Side-chain swaps in a minibinder against the acetolactate synthase small subunit

The target is the acetolactate synthase small subunit from Flavobacterium.

Target sequence: MKQEYTLTAYTEDQMGLLNKITIMLTRRKISIESLNISTCEIDKMYRCTLVIKETFEIARNIALQIEKIIEVFKCYFSTNEEIIWKQMGLLKVRTSGFINEENINHLLKKYNARFILIEKDFTVFEATGQEDEINNLASELKNFGLIEFIKTARIALTLTNEAFDI

Starting binder sequence: GQLFIFKVRGVSPKKANDGYKEVIRIVQRKVEKRAREKGKKPEDIVFDLSILYDKENQEADIVLYIH

Co-folded model of the target and the binder:
């Protein structure tokens, strides 16, 4: 049965890992749902968070293959129940659209969204949560004149107290 | 640092990984430009990258911060 797996990898070479993950998954015909590479808690080490929707066996095999990459120091995979994960959205809406709508405050409360910037012609909101929640907010904001919308990839932390030591 | 926020459109579900290749090429060009501006080697440029594929709209959302 296919489900979401979050693969976490630590690398010293951001571009190298990015290239190799893409090649590996293309060869296996596996779609990348979400990919993040960023600085992390360890100096000169970068954390990659990769989301795929596959079987347990495929996710395990991919994690093992990633860990065999020379510049990769550690790679493990997790189910959604084993992690805390979030994504963020930035949503630009016509300012005139929400000024005349009494329900905007209830909508922002429903999705735990906050304004970031209010200008004469546009207003920017921020929301953090699960991807579905962010998508639903964007869909409802279309009624108010949604101008621009972008989401981040998944970031995740495990629920264990294991740490990566170098 | 420099922040880039953009979309790569026209990425079908069957070609989603080709969309990531295009994003990687864009990132490489921006990293190389930053390296030239700083008088550094490209491998010395640190970045934070977020790529999210939206199957429904056949596009990828990109957030890139180059240090």
């Amino acid at each position: 049965m296919k489900q979401e797996y979050t693969l976490t990898a630590y690398t010293e070479d951001q571009m190298g890992l990015l290239n190799k993950i893409t090649i590996m998954l293309t060869r296996r015909k596996i779609s990348i749902e979400s990919l993040n590479i960023s600085t992390c808690e360890i100096d000169k080490m970068y954390r990659c968070t990769l989301v795929i929707k596959e079987t347990f066996e495929i996710a395990r095999n991919i994690a093992l293959q990633i860990e065999k990459i020379i510049e990769v120091f550690k790679c493990y995979f997790s189910t959604n129940e084993e992690i805390i994960w979030k994504q963020m959205g930035l949503l630009k809406v016509r300012t005139s659209g929400f000024i005349n709508e009494e329900n905007i405050n209830h909508l922002l409360k429903k999705y735990n969204a906050r304004f970031i910037l209010i200008e004469k012609d546009f207003t920017v909101f921020e929301a953090t949560g699960q991807e579905d929640e962010i998508n639903n907010l964007a869909s409802e904001l279309k009624n108010f004149g949604l101008i621009e919308f972008i989401k981040t990839a998944r970031i995740a932390l495990t629920l264990t107290n294991e740490a990566f030591d170098i | 640092g420099q922040l880039f926020i953009f979309k790569v459109r026209g990425v079908s579900p069957k070609k989603a990984n080709d969309g990531y290749k295009e994003v990687i090429r864009i990132v490489q060009r921006k990293v190389e430009k930053r390296a030239r501006e700083k008088g550094k080697k490209p491998e010395d440029i640190v970045f934070d990258l977020s790529i999210l594929y939206d199957k429904e709209n056949q596009e990828a959302d990109i957030v890139l911060y180059i240090h």

All structures and binding changes described here come from computational prediction, with nothing measured at the bench.

Round 1 tries Phe47Ser on the binder's second strand, and affinity is expected to fall sharply. Phe47 rests against target Gln14 and Met15, and its backbone hydrogen-bonds to Gln14. The serine variant cannot be placed reliably on the target, plausibly because a small polar side chain leaves that patch uncovered.

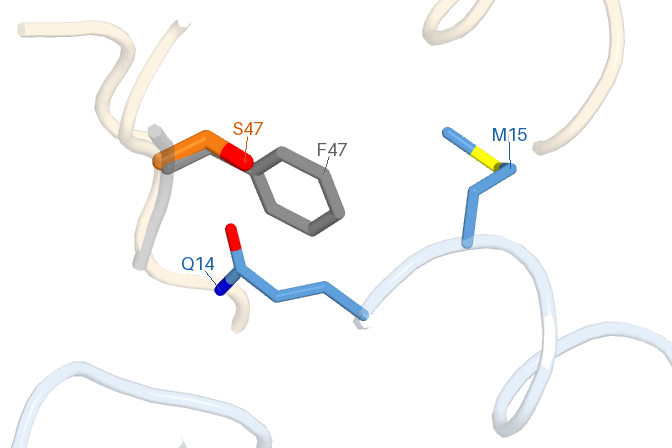
Phe47Ser overlaid on the earlier pose beside target Gln14 and Met15, with the old side chain gray, the new one orange and target residues blue. Throughout, dashed lines are the polar contacts of just the one model drawn; the text follows the consensus of the predictions, so the two can differ.

In round 2, the loop swap Val46Tyr is expected to reduce affinity greatly. The binder's valine sits against the target's Tyr46, whereas the variant has no dependable binding pose. A large ring may not fit where the compact valine does.

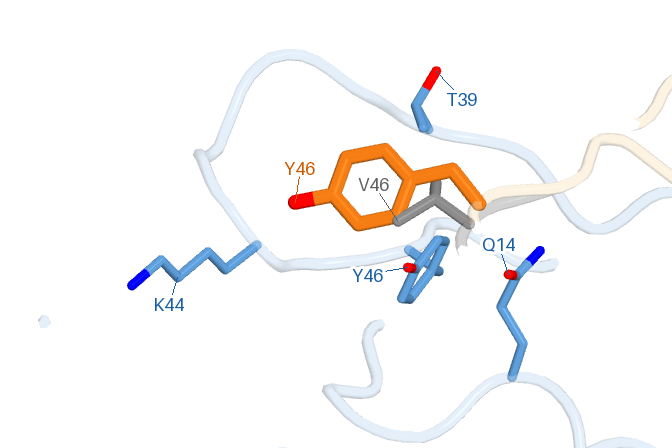
Binder swap Val46Tyr with target Gln14, Thr39, Lys44 and Tyr46.

Round 3 makes Phe47His, with a large expected loss of affinity. Histidine keeps the contacts with target Gln14 and Met15 and even adds a hydrogen bond to Gln14. Together with the serine result, this suggests that the site needs a nonpolar surface more than another polar partner.

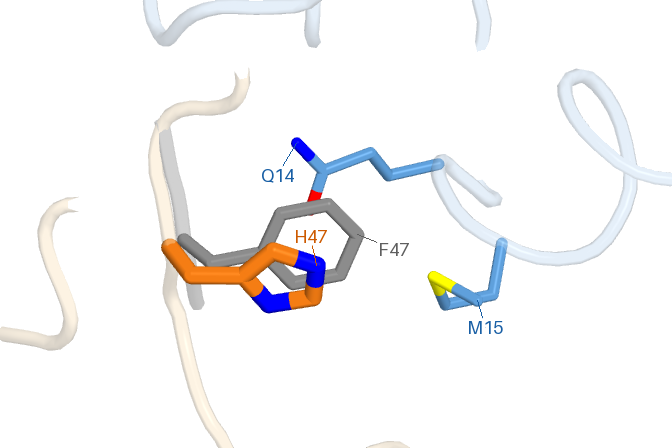
Phe47His with target Gln14 and Met15.

Round 4 combines Pro13Arg, Lys21Arg, Val27Arg and Ile45Val, which are expected to reduce affinity severely. Beforehand, the binder's helix sets Lys21 against target Thr22 and Val27 against target Met15, while its loop residues Pro13 and Ile45 graze target Ser31 and Gln14, respectively. No reliable pose emerges afterward. A charged arginine beside methionine is one suspect, but no swap is isolated.

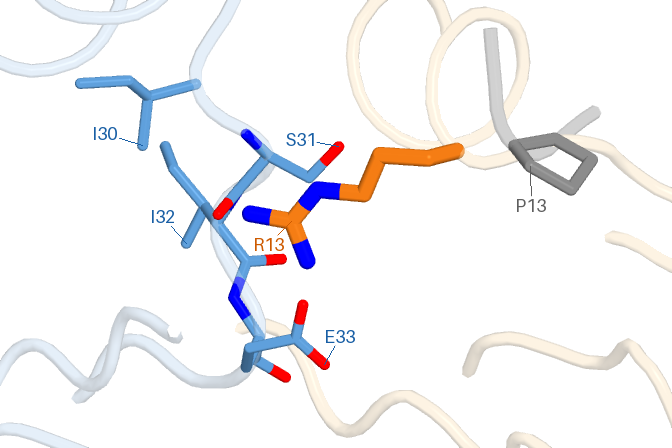
Pro13Arg overlaid on the earlier pose, with target Ile30, Ser31, Ile32 and Glu33.

Round 5 places Lys7Ala on the first strand and is expected to enhance affinity. Lysine donates a hydrogen bond to the backbone of target Phe149, while alanine makes no lasting contact, so the contacts do not explain the gain. This variant replaces the starting binder as the working design.

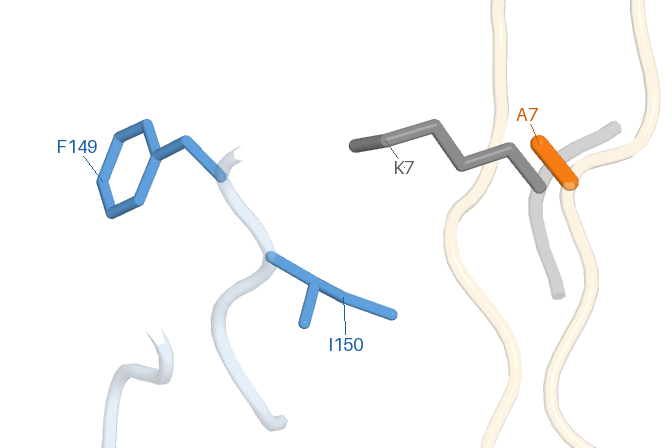
Lys7Ala with target Phe149 and Ile150.

For round 6, Arg9Lys, Lys21Leu, Val46Ile and Tyr65Leu come together, and much weaker binding is predicted. In the working design, strand residues Arg9 and Tyr65 have no stable target contact, Lys21 skims target Thr22 and Thr26, and Val46 leans on target Tyr46. The variant's placement is too uncertain to trace the loss to any one swap.

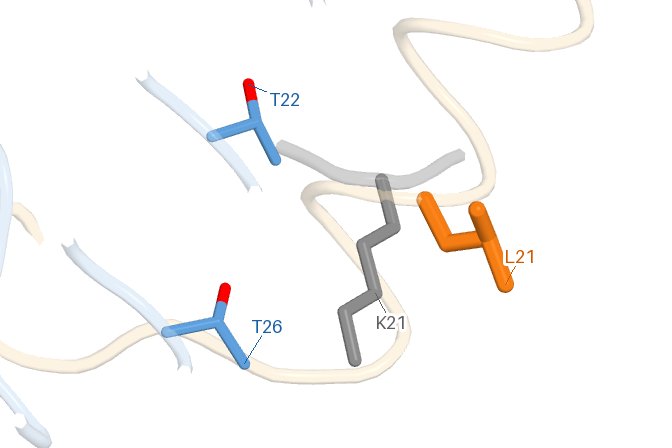
Lys21Leu overlaid on the earlier pose, with target Thr22 and Thr26.

Round 7 brings Gln28Leu, Val31Leu, Asp48His and Lys55Arg, a set expected to reduce affinity. On the binder's helix, Leu28 keeps target Met15 and adds Asn19, while Leu31 newly reaches Met15. Loop residue Arg55 preserves the salt bridge to target Glu33. On the second strand, His48 stays against target Ser38 but loses the hydrogen bond to the Thr39 backbone. Added hydrophobic contact evidently does not ensure a gain.

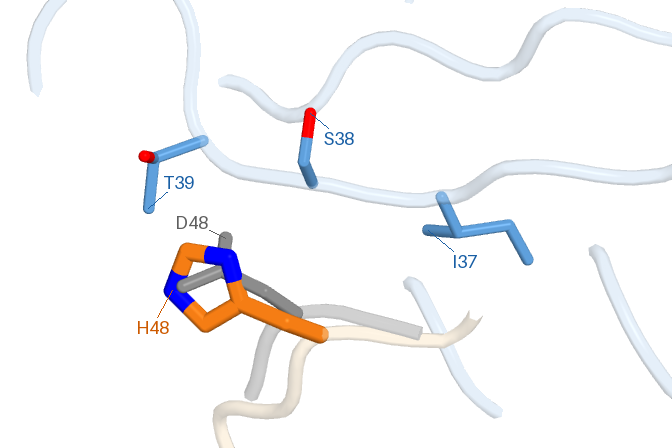
Asp48His with target Ile37, Ser38 and Thr39.

In round 8, Asp48Ser alone is expected to enhance affinity. Serine also keeps target Ser38 and gives up the bond to Thr39. Elsewhere, binder Asn17 gains hydrogen bonds to target Thr26 and Ile32, while binder Tyr53 and Lys55 lose their links to target Glu33. A small, neutral side chain may suit this spot, though the wider rearrangement could matter too. Ser48 joins Ala7 in the working design.

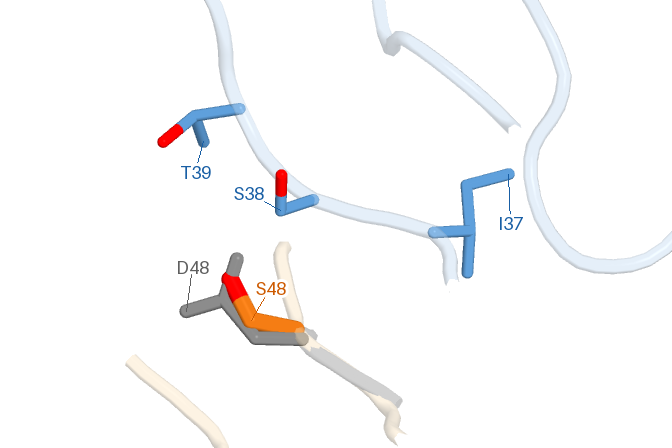
Asp48Ser with target Ile37, Ser38 and Thr39.

Round 9 tests the helix swap Ile24Phe, and lower affinity is expected. Isoleucine nestles against target Leu18 and Thr22, and phenylalanine extends that reach to Met15 and Leu35. However, binder Tyr20 loses hydrogen bonds to the target backbone and binder Gln28 leaves Met15, suggesting that the ring crowds its neighbors.

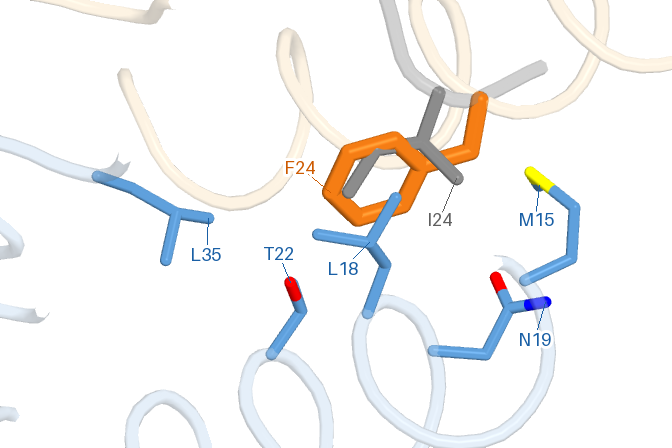
Ile24Phe with target Met15, Leu18, Asn19, Thr22 and Leu35.

The swaps of round 10, Ala7Lys, Lys21Phe, Ser48Asp and Gln58Glu, are expected to reduce affinity. Lys7 and Asp48 recover their hydrogen bonds to target Phe149 and Thr39, Phe21 touches target Ile23 as well as Thr22 and Thr26, and binder position 58 stays out of steady contact. Undoing both earlier gains could account for the result, so the ring cannot be judged separately.

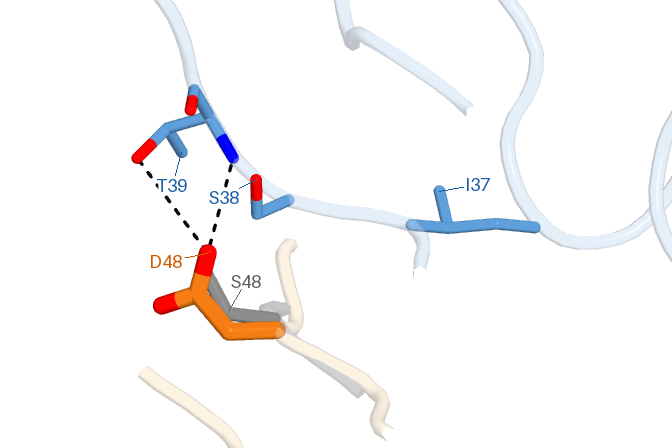
Ser48Asp with target Ile37, Ser38 and Thr39.

Round 11 introduces Asn17Tyr on the helix, with a steep drop in expected affinity. The asparagine hydrogen-bonds to target Thr26 and to the loop backbone at Ile30 and Ile32, whereas tyrosine merely lies against Thr26. A short amide that both donates and accepts hydrogen bonds seems to match this loop in a way the long ring cannot.

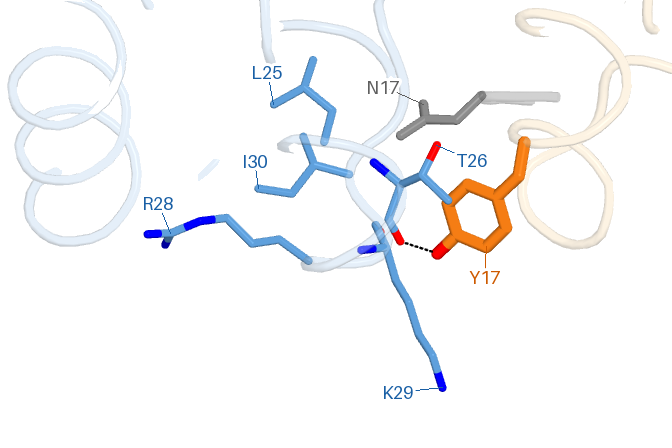
Asn17Tyr with target Leu25, Thr26, Arg28, Lys29 and Ile30, the old binder overlaid on the new pose.

Lys21Gln, in round 12, is expected to reduce affinity. Lysine lies along target Thr22 and Thr26, but glutamine only brushes Thr26, and binder Asn17 loses its hold on target Ile32. The useful part of lysine here may be its long hydrocarbon stem, since it forms no salt bridge with the target.

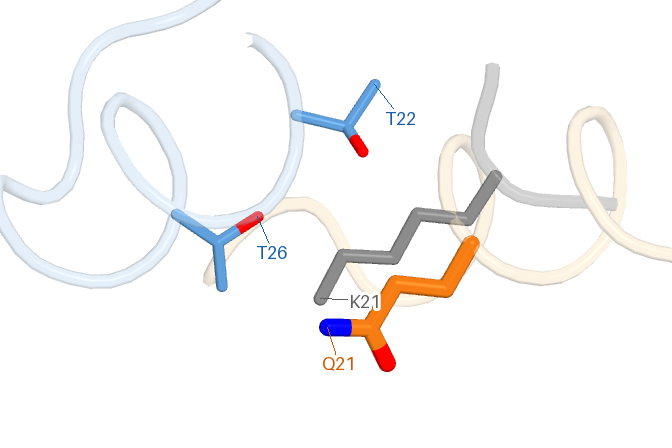
Lys21Gln with target Thr22 and Thr26.

Round 13 makes Leu49Met on the second strand, and predicted affinity falls markedly. Methionine retains the backbone pairing with target Ile37 and adds packing against Leu18 and Ile37. These local contacts do not explain the loss, although binder Asn17 and Tyr20 each give up a hydrogen bond, hinting at a disturbed helix.

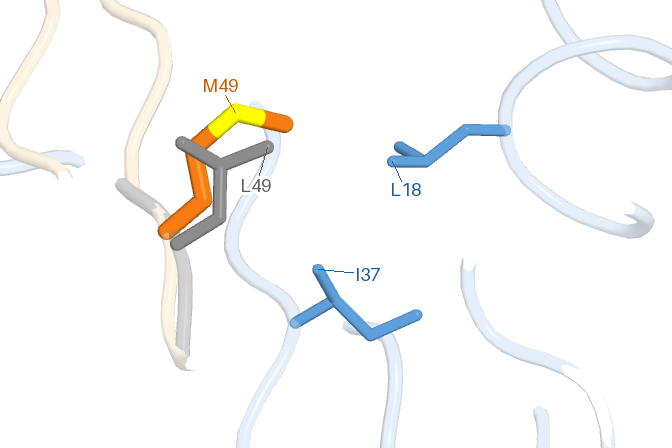
Leu49Met with target Leu18 and Ile37.

Round 14 groups Asn17Leu, Ile45Gln, Phe47Gln and Leu49Thr and is expected to reduce affinity greatly. No trustworthy pose remains. Leucine cannot make the side-chain hydrogen bonds of Asn17, and glutamine removes the ring that covers target Gln14, Met15 and Leu18. Both positions are sensitive when changed alone, but their shares here are unknown.

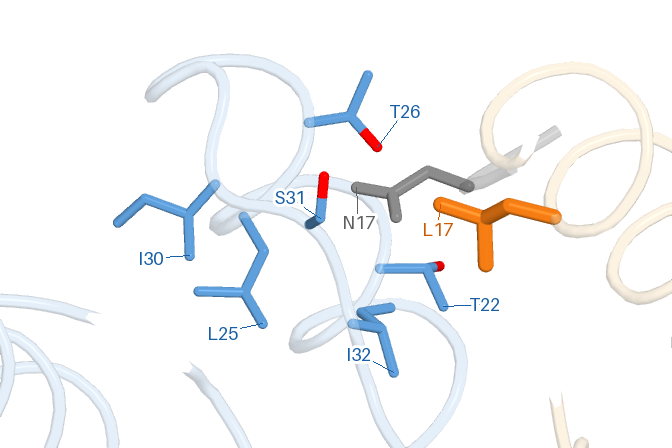
Asn17Leu overlaid on the earlier pose, with target Thr22, Leu25, Thr26, Ile30, Ser31 and Ile32.

With the helix swap Tyr20Trp in round 15, affinity is expected to decline. Tyrosine hydrogen-bonds to the backbone of target Ile32, Glu33 and Ser34 and presses against Ile32 and Leu35. Tryptophan keeps only the bond to Ile32 and trades Leu35 for packing against Ser34. Binder Asn17 also loses hydrogen bonds, perhaps displaced by the larger ring.

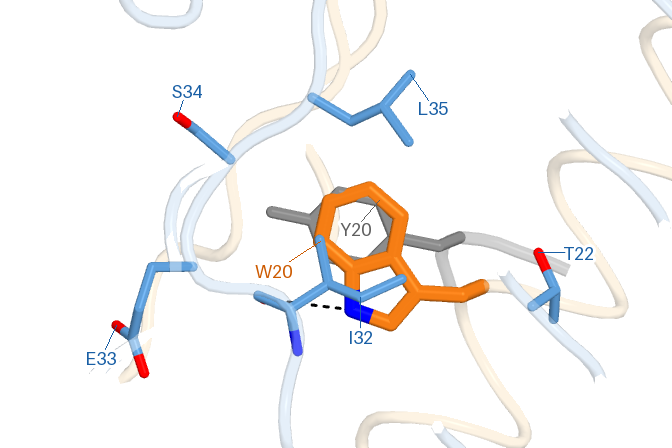
Tyr20Trp with target Thr22, Ile32, Glu33, Ser34 and Leu35.

Round 16 applies Ser12Pro, Lys21Phe, Ser48Asp and Gln58Glu, which are expected to reduce affinity sharply. The binder shifts position: Phe21 meets target Asn105, Leu108 and Phe115 in place of Thr22 and Thr26, and Asp48 forms a salt bridge with target Lys120. Binder positions 12 and 58 still make no stable contact. The new contacts apparently fail to replace those left behind, including the hydrogen bonds of binder Asn17.

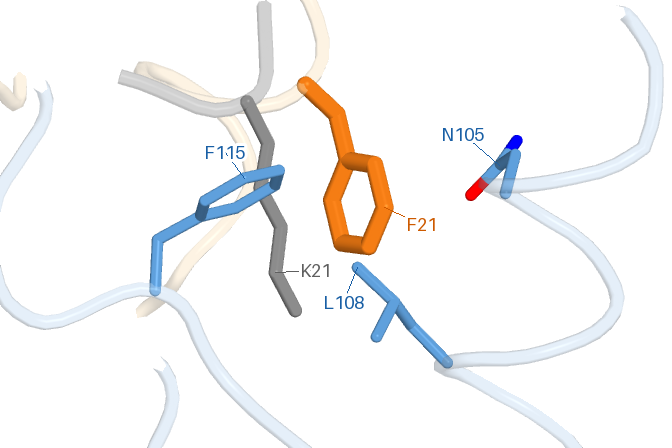
Lys21Phe with target Asn105, Leu108 and Phe115, the old binder overlaid on the new pose.

In round 17, Ala16Ile is expected to leave affinity about the same. This helix alanine has no lasting target contact, and isoleucine only grazes target Ser31 and Ile32, which fits a position at the rim of the interface. The working design keeps alanine.

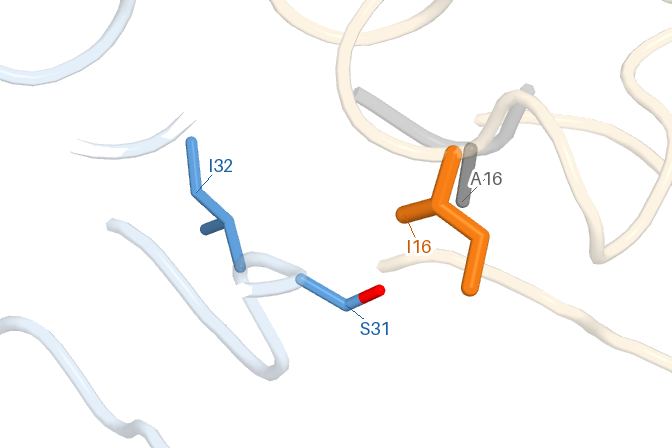
Ala16Ile with target Ser31 and Ile32.

Round 18 combines Ala7Lys, Ser12Pro, Tyr20Phe and Ile62Val, and together they are expected to enhance affinity. Phe20 gives up tyrosine's hydrogen bonds but fits against target Ile32, Ser34 and Leu35, and Lys7 again bonds to the backbone of target Phe149. Loop residue Pro12 makes no steady contact, and Val62 on the third strand skims target Ile150 as isoleucine does. Binder Tyr53 and Asp61 also regain hydrogen bonds to the backbone of target Glu33 and Lys151, respectively. No single swap can take the credit, and all are carried forward.

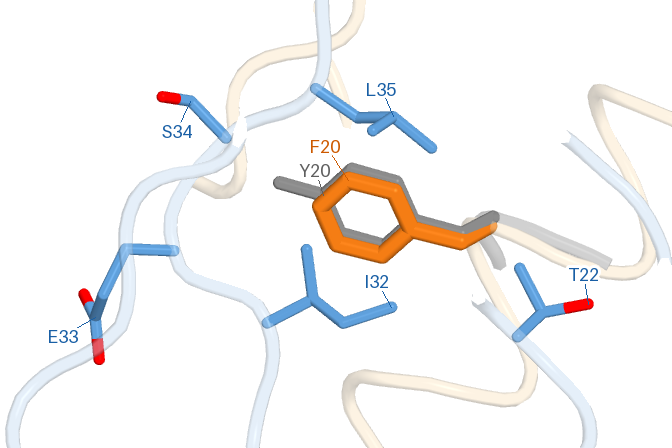
Tyr20Phe with target Thr22, Ile32, Glu33, Ser34 and Leu35.

This variant is the best of the series, with a confidently modelled interface and far higher expected affinity than the start. It carries Ser12Pro, Tyr20Phe, Asp48Ser and Ile62Val, with position 7 back at lysine.

Final binder sequence: GQLFIFKVRGVPPKKANDGFKEVIRIVQRKVEKRAREKGKKPEDIVFSLSILYDKENQEADVVLYIH

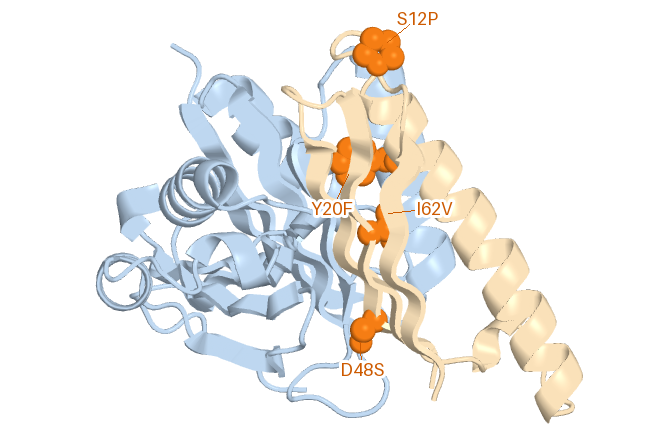
The final complex, with the target pale blue, the binder pale orange and side chains that differ from the start as orange spheres.

For this target, the predictions favor a binder strand whose backbone at positions 49, 51 and 53 pairs with target Ile37, Leu35 and Glu33, alongside a helix that covers target Met15, Leu18, Thr22 and Thr26. In and beside that strand, they prefer a compact valine at 46, a nonpolar phenylalanine ring at 47, a small neutral serine at 48, and leucine over methionine at 49. On the binder's helix, they favor asparagine at 17 to bond with the target's loop backbone, a single aromatic ring at 20, lysine's long stem at 21 and isoleucine at 24. Phenylalanine at 20 is supported only as part of a group, and position 7 remains open, since alanine helps alone while lysine appears in the best design.

The predictions argue against polar replacements at binder position 47, a return to aspartate at 48, and bulkier aromatic side chains at 17, 20, 24 or 46. They also discourage adding local contacts at the expense of the fit around binder positions 17 and 20.